# A helical minibinder against a Vibrio outer membrane beta-barrel

The target is an outer membrane beta-barrel protein from Vibrio, and the sequence used may represent only one domain of it.

Target sequence: MNKFKYLTPLLLFFPSFSQASFLVGASIGEQYVDSNNKHIKEKDKISYSGTIGYEFSKYFAIYGELASLGSISIPNQNHYDIKSIGAAVSPQLPLGNIWFFEDNTVYAKLGYHKWDMDINQTKHIYDEDIYWSVGWRSILVGSLYSDLEFSEYKIEKKDYSSLDLSIRELSFGLTYKF

The site lies mainly on the barrel's strands, with some contribution from loops. It is rich in aromatic and leucine side chains, interspersed with serines and bordered by charged groups. The binder has 66 residues and meets this surface with two helices.

Starting binder sequence: DHDIIDQVMERLRRAIPVLSRALRRVRRRRRESGGGSDPAEALIEKVLAHPLAMAQFALAVLEALD

Predicted complex (target, then binder):
Amino acid sequence: MNKFKYLTPLLLFFPSFSQASFLVGASIGEQYVDSNNKHIKEKDKISYSGTIGYEFSKYFAIYGELASLGSISIPNQNHYDIKSIGAAVSPQLPLGNIWFFEDNTVYAKLGYHKWDMDINQTKHIYDEDIYWSVGWRSILVGSLYSDLEFSEYKIEKKDYSSLDLSIRELSFGLTYKF
Amino acid sequence: DHDIIDQVMERLRRAIPVLSRALRRVRRRRRESGGGSDPAEALIEKVLAHPLAMAQFALAVLEALD
């Protein structure tokens, strides 16, 4: 029973999140495909996402994300639109002020997403995979922040290892801290 | 992996001219409308200028390390 002695201090730590913040954000970016199948090509390179998050401290947050990752094409077939919903943990490193950039943070995200490929709005292929991001957040004005983020979303159908592709993305976002 | 860093630099090099052109258009419209103090137009300019500056700084750092 000695292990339960340490659980109580951990639980008391969570109620101390008086500096916790909700985060709401949106981003736009450019994606490209990395795949072993050389017939897969990008068609619509524009991606965008909406995020919600909870910053427990300046060192740690969690996120939920809804994204459009653009589209791909395969010769002799029509387009595949790719959408994603995911959740991630986010270690953060606050950096303070750097020259004229104020209130800077570098962060990473590691999470899971459920992705969906919509084939001409008539058929769906879906699975779940990991994704990761690294980013830089800096205050824009008041409680509004700019983000510069690079991400990789894995998109692999479990039953077909030859359909191994990744969507990589550089994005610019706005995040509001409540 | 150096391939990821090269890809980030390539994407930054593509994004900077796009942001720069958009920012110049916003600044021109603001000048042509008499330099109005519209808070929405001021925010739009910052929303373009701030990530542009971040992208330029990130690219400069990565190029210096290369």

Every structure described here, and every gain, loss or lack of change, is estimated by computation rather than measured. Each design introduces mutations into the binder and is compared with the reference, the best design up to that point.

## Val47Thr

Val47, in the binder's second helix, rests against the target's Leu174. With threonine in its place, predicted affinity is essentially unchanged, and the starting design remains the reference. Thr47 keeps the contact, while binder Lys46 gains packing and a backbone hydrogen bond with target Leu140. Threonine has the same branched shape as valine, which probably explains why it is tolerated.

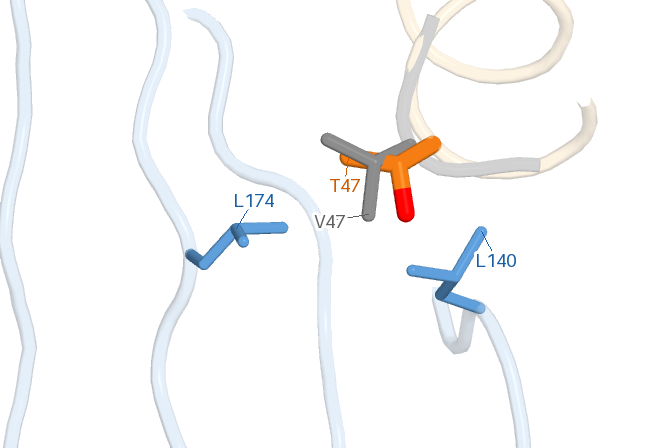
Val47Thr beside target Leu140 and Leu174, with the old side chain in gray, the new one in orange and target residues in blue. These views use one predicted model apiece and draw its polar contacts as dashes; a bond that most other predictions lack is treated as absent in the text.

## Ile4Tyr + Ala15Ser

In the first helix, Ile4 lies against target Trp132 and Phe150, and Ala15 against target Phe172. The pair of mutations brings a predicted gain and becomes the reference. Tyr4 retains the aromatic neighbors and reaches target Glu152 and Arg168, hydrogen bonding to both; Ser15 stays on Phe172. A ring tipped with a hydroxyl plausibly suits this boundary between aromatic and charged surface, although the contributions of the two mutations cannot be separated.

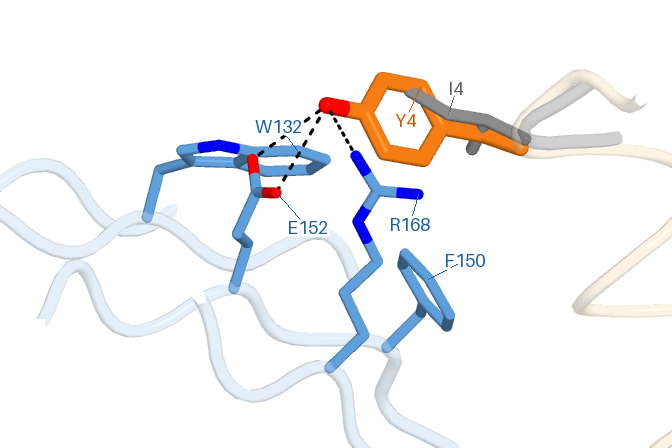
Ile4Tyr with target Trp132, Phe150, Glu152 and Arg168.

## Ser15Val + Leu43Phe

Ser15 contacts target Phe172, while Leu43, in the second helix, only grazes target Leu140, Val141 and Leu144. Predicted affinity falls, and the pair is dropped. Val15 still meets Phe172 and Phe43 settles on Leu144. Elsewhere, binder Phe57 gains contact with target Trp99, but binder Gln7 loses a hydrogen bond to target Tyr32. Branched valine may sit poorly in the helix, though this design alone cannot assign the loss.

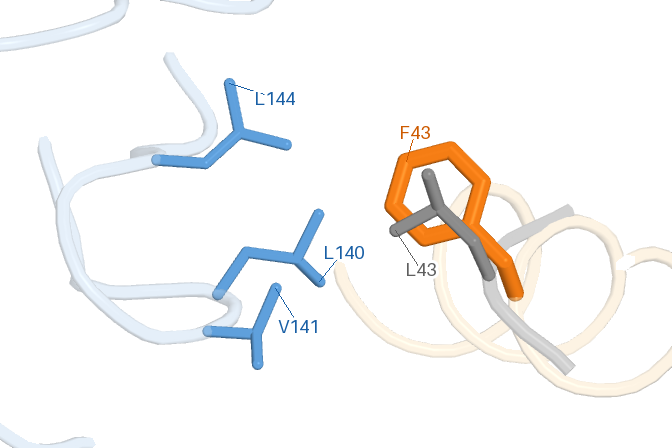
Leu43Phe near target Leu140, Val141 and Leu144.

## Ala55Phe

Ala55 presents its methyl group from the second helix to target Phe172. The phenylalanine variant is expected to be a much weaker binder and is set aside. The ring touches target Leu148 as well as Phe172, and binder Ala53 picks up target Phe100, but binder Ser15 loses Phe172. The extra bulk probably disturbs the seating of both helices.

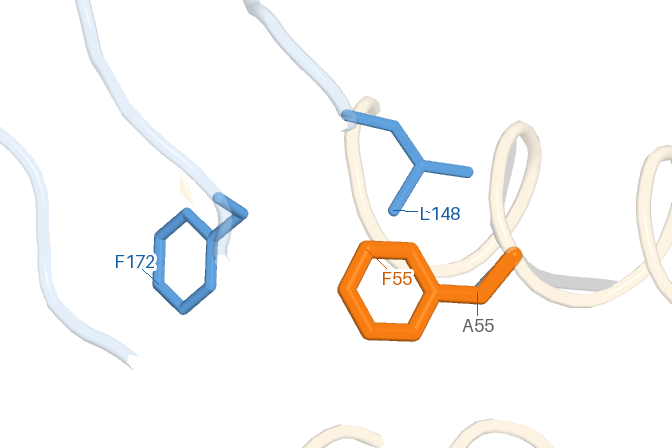
Ala55Phe with target Leu148 and Phe172.

## Ala58Val

Ala58, further along the second helix, makes only marginal contact with target Leu148. Valine here produces a large predicted loss, so alanine stays. Val58 packs against target Trp136 and Leu148, and binder Met54 also reaches Leu148. These added contacts do not explain the result; a branched side chain may crowd the site or strain the helix.

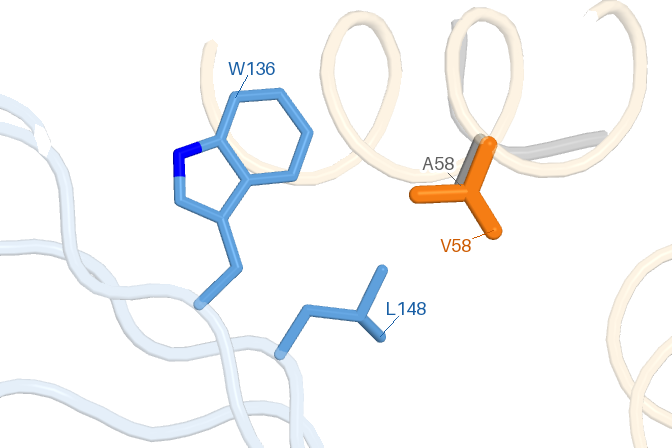
Ala58Val with target Trp136 and Leu148.

## His50Leu

His50, in the second helix, packs against target Ser138, Leu140 and Ser146, and hydrogen bonds to Ser146 and the backbone of Ile139. On mutation to leucine, the modelled interface deteriorates sharply, and the reference stands. The variant cannot be placed reliably on the target. Leucine has no side-chain donor or acceptor, which suggests that histidine's polar bonds help fix the binder on an otherwise greasy surface.

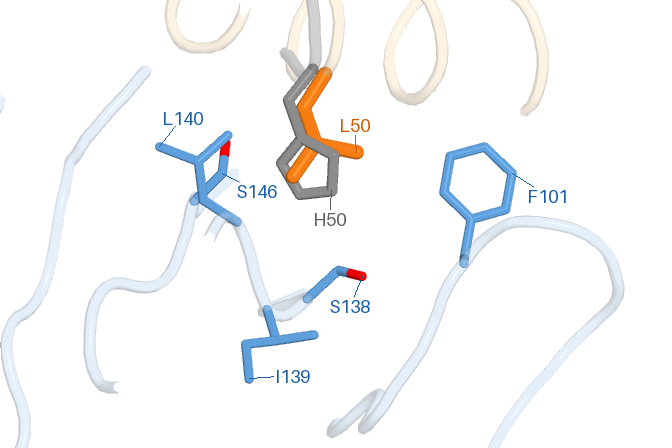
His50Leu among target Phe101, Ser138, Ile139, Leu140 and Ser146.

## Val8Thr + Lys46Tyr

Val8 in the first helix lies on target Phe150, and Lys46 in the second lies along target Leu140. The predicted effect is strongly negative, and neither mutation is kept. No dependable binding arrangement emerges. Threonine would bring a hydroxyl to a nonpolar contact and tyrosine would replace a flexible chain with a rigid ring, so either could be responsible.

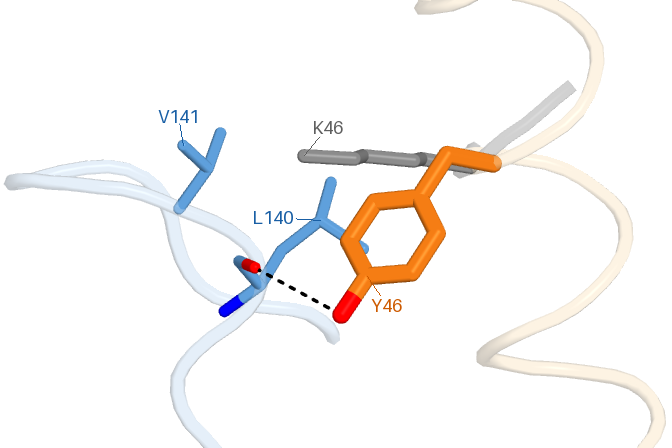
Lys46Tyr near target Leu140 and Val141.

## Arg11Lys

Arg11, in the first helix, forms a salt bridge with target Glu30 and packs against Tyr32 and Leu170, close to the like charge of target Lys45. Although lysine preserves the charge, predicted affinity falls steeply and the mutation is rejected. Lys11 retains only Leu170, and binder Tyr4 loses target Phe150. That distant change hints at a shifted helix, so the missing salt bridge need not be the cause.

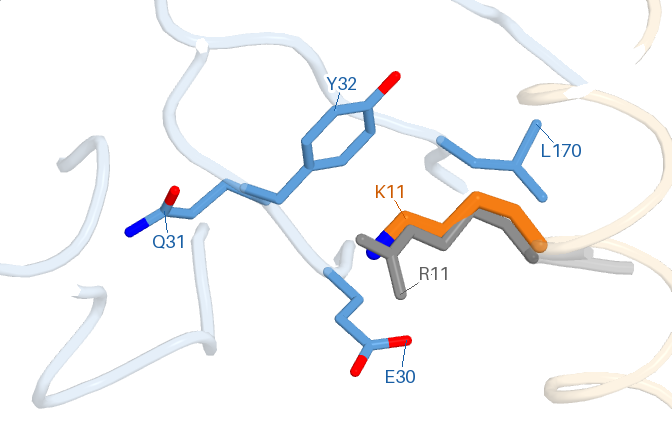
Arg11Lys with target Glu30, Gln31, Tyr32 and Leu170.

## Leu19Val

Leu19 reaches from the first helix to target Phe172. Shortening it to valine gives a predicted loss, and leucine is retained. Val19 has no persistent target contact, and binder Ala55 also loses Phe172. Leucine's length seems to be needed to complete the nonpolar packing around this ring.

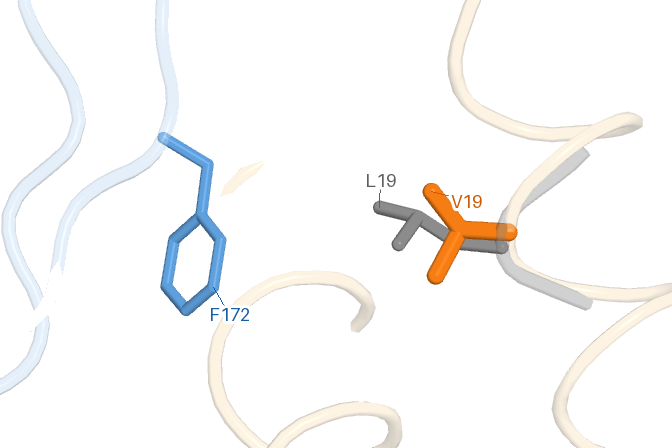
Leu19Val beside target Phe172.

## Gln7Gly + Lys46Tyr

Gln7, in the first helix, both packs against and hydrogen bonds to target Tyr32 and Arg168; Lys46 contacts target Leu140. This design is expected to be a far weaker binder and is discarded. Its position on the barrel is uncertain. Glycine removes the polar side chain and may loosen the helix, but Lys46Tyr also appeared in an earlier pair with a large predicted loss and could account for both.

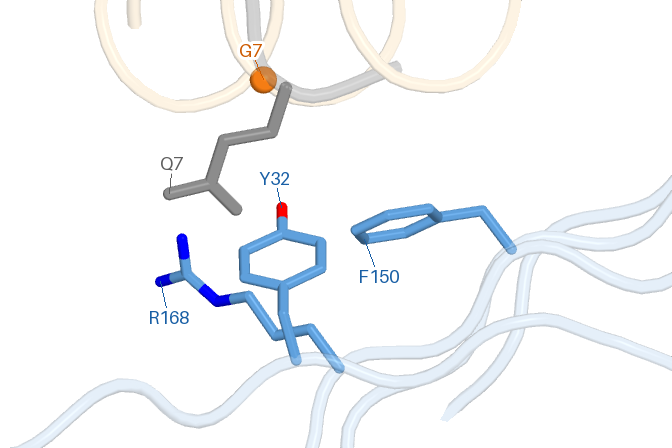
Gln7Gly with target Tyr32, Phe150 and Arg168.

## Ala55Leu

The contact between Ala55 and target Phe172 is now altered with leucine. The result is a large predicted loss, leaving the reference as it is. Leu55 meets target Leu148 instead of Phe172, and binder Tyr4 loses its hydrogen bonds to target Glu152 and Arg168. Since aromatic and aliphatic replacements both fare badly, size is the likely problem.

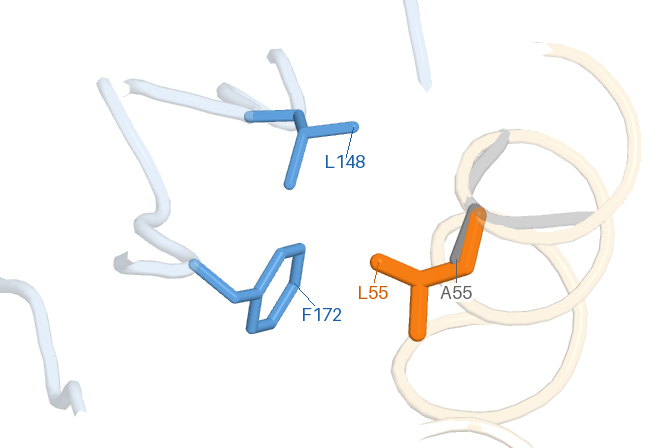
Ala55Leu with target Leu148 and Phe172.

## Lys46Met

Lys46, which lies along target Leu140, is changed on its own to methionine. The predicted effect is negative, and lysine stays. Met46 scarcely reaches Leu140 despite being more hydrophobic. Lysine may be better able to lay its carbon chain on the leucine while keeping its charged tip exposed, an option that tyrosine also lacks.

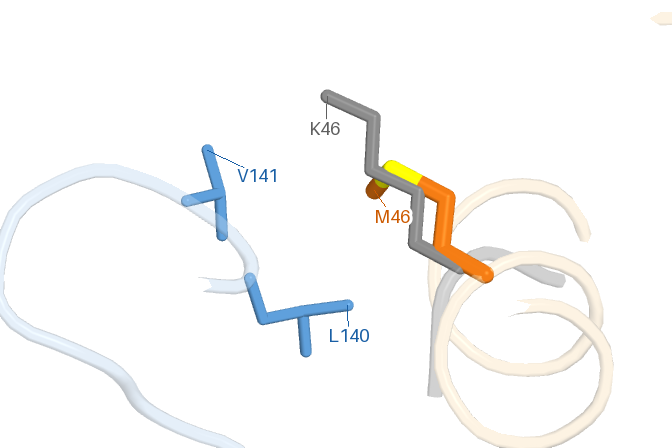
Lys46Met near target Leu140 and Val141.

## Leu12Trp + Met54Asn

Leu12 in the first helix contacts target Leu148 and Leu170, while Met54 in the second spans target Phe101, Trp136, Ser138 and Ser146. Predicted affinity falls greatly, and the pair is not carried forward. The model finds no convincing placement. Tryptophan may be too large and asparagine too short and polar for these central positions, but their effects are not resolved.

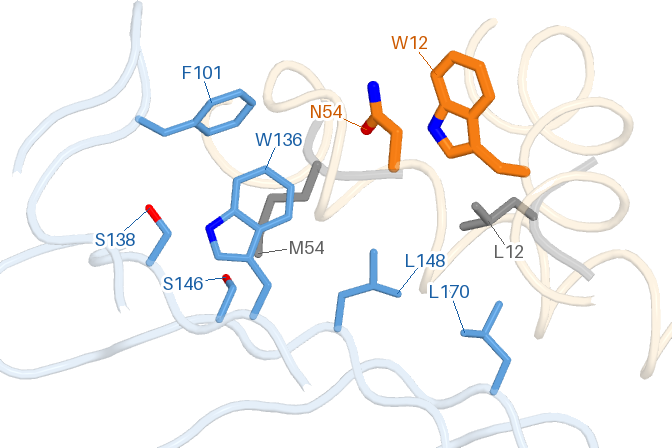
Leu12Trp + Met54Asn laid onto the reference pose, with target Phe101, Trp136, Ser138, Ser146, Leu148 and Leu170.

## Pro51Ser

Pro51, in the second helix, sits against target Phe172. With serine, the modelled interface improves, and this design becomes the reference. Ser51 keeps the contact, and the neighboring binder His50 now also touches target Phe101. Serine stays small while removing proline's backbone constraint, which may let the helix settle more favorably.

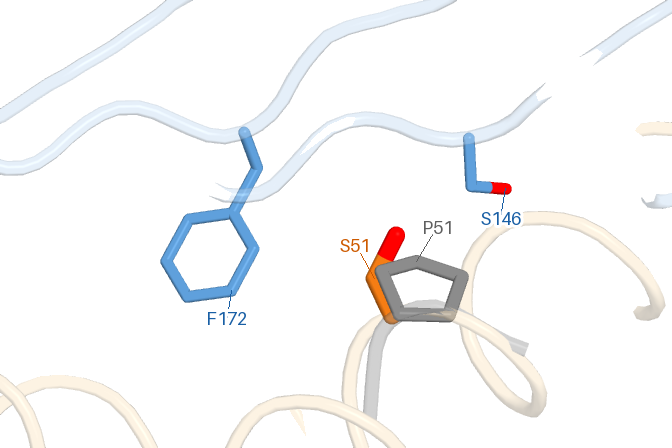
Pro51Ser with target Ser146 and Phe172.

## Asp1Ser + Arg11Gly

Asp1, at the binder's amino terminus, only brushes target Asp34 and Arg168. Arg11 bridges to target Glu30 and lies against Tyr32 and Leu170. Predicted affinity rises, and both mutations enter the reference.

Ser1 makes no lasting contact, and Gly11 hardly touches Tyr32 and Leu170. Binder Asp3 gains a salt bridge to target Arg168, and binder Arg14 a hydrogen bond to Tyr32, while binder Tyr4 loses its hydrogen bond to Arg168 and Gln7 its packing there. The polar network may simply have found a better arrangement, though neither mutation can be credited alone. Arg11's salt bridge is dispensable in this setting, so the earlier loss with lysine remains only partly explained.

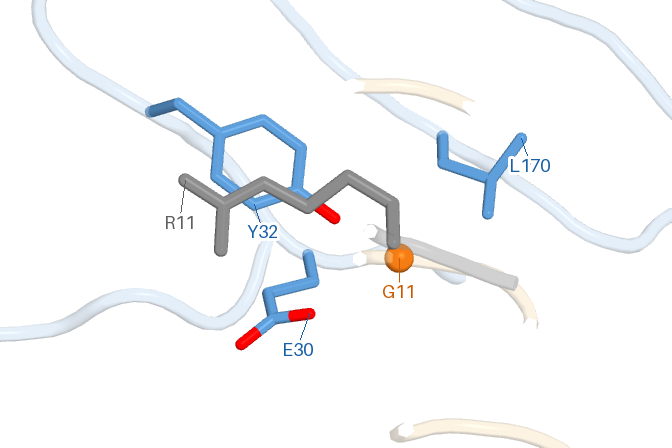
Arg11Gly with target Glu30, Tyr32 and Leu170.

## Tyr4Phe + Leu19Asp

Tyr4 packs against target Trp132, Phe150, Glu152 and Arg168 and hydrogen bonds to Glu152; Leu19 contacts target Phe172. The design shows a predicted loss and is not adopted. Phe4 keeps only the aromatic partners, Asp19 is almost out of contact with Phe172, and binder His50 loses target Phe101. Both removing the hydroxyl and placing a short, charged side chain by an aromatic ring could contribute.

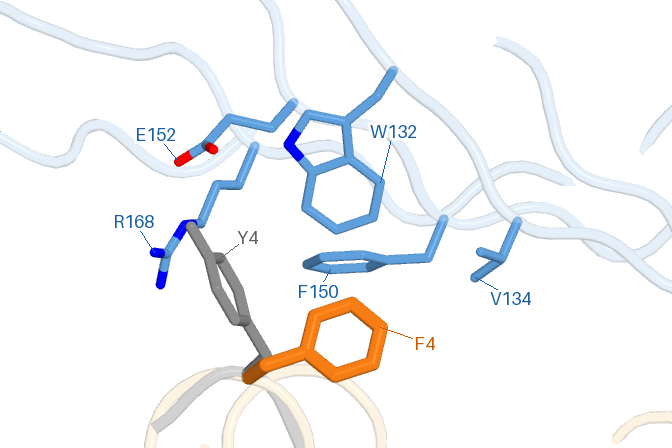
Tyr4Phe with target Trp132, Val134, Phe150, Glu152 and Arg168.

## Asp3His

Asp3, early in the first helix, pairs with target Arg168 but also lies near the like charge of target Asp34. Histidine leaves predicted affinity about level, and the reference is unchanged. His3 forms no stable contact. Losing an attraction and a repulsion together may roughly cancel.

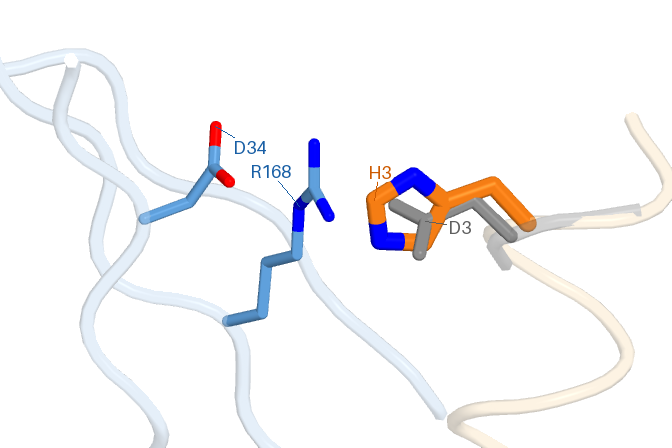
Asp3His with target Asp34 and Arg168.

## Leu43Phe

Leu43, at the fringe of target Leu140, Val141 and Leu144, is now mutated alone. The predicted effect is neutral, so leucine remains. Phe43 packs against target Leu144 and Leu174, and binder Lys46 gains contact with Leu140, without evident benefit. This points to Ser15Val as the likelier cause of the earlier paired loss, although the reference has changed since then.

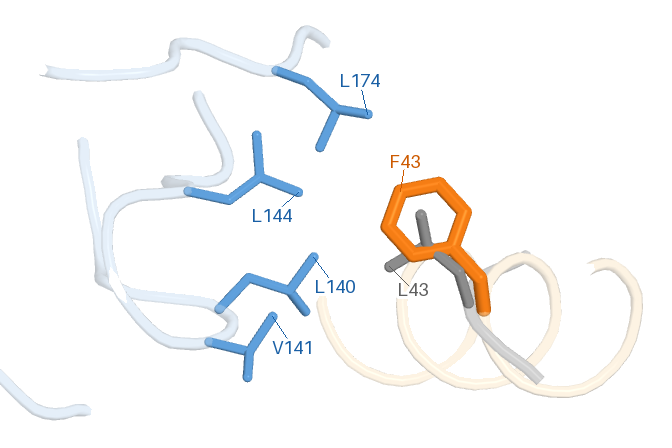
Leu43Phe with target Leu140, Val141, Leu144 and Leu174.

## The resulting design

The best design overall carries Asp1Ser + Ile4Tyr + Arg11Gly + Ala15Ser + Pro51Ser. It is expected to be a much stronger binder than the starting design, and its interface is modelled with confidence.

Final binder sequence: SHDYIDQVMEGLRRSIPVLSRALRRVRRRRRESGGGSDPAEALIEKVLAHSLAMAQFALAVLEALD

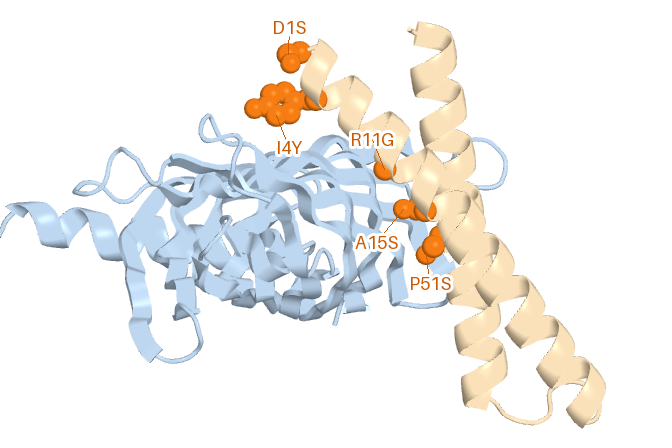
The whole final complex, with the target in pale blue, the binder in pale orange and side chains that differ from the start as orange spheres.

## What this target wants from a binder

The predictions favor a close nonpolar fit held in place by well-positioned polar groups. Around target Phe172, they favor small binder residues, Ser15, Ser51 and Ala55, together with the longer reach of Leu19. Ala58 is also best left small. Binder Val8 on target Phe150, Leu12 on Leu148 and Leu170, and Met54 and Phe57 on Phe101 and Trp136 complete the modelled core, though none was tested alone.

The clearest polar preference is binder His50, which bonds to target Ser146 and the Ile139 backbone. Tyrosine appears to suit binder position 4, with its ring on target Trp132 and Phe150 and its hydroxyl at Glu152, and lysine is preferred at position 46. Binder positions 3, 43 and 47 tolerate the replacements tried.

The predictions argue against added bulk at binder positions 55 and 58, a shorter side chain at 19, leucine at 50 and lysine at 11. On this surface, neither extra contacts nor a conserved charge ensures that predicted affinity holds.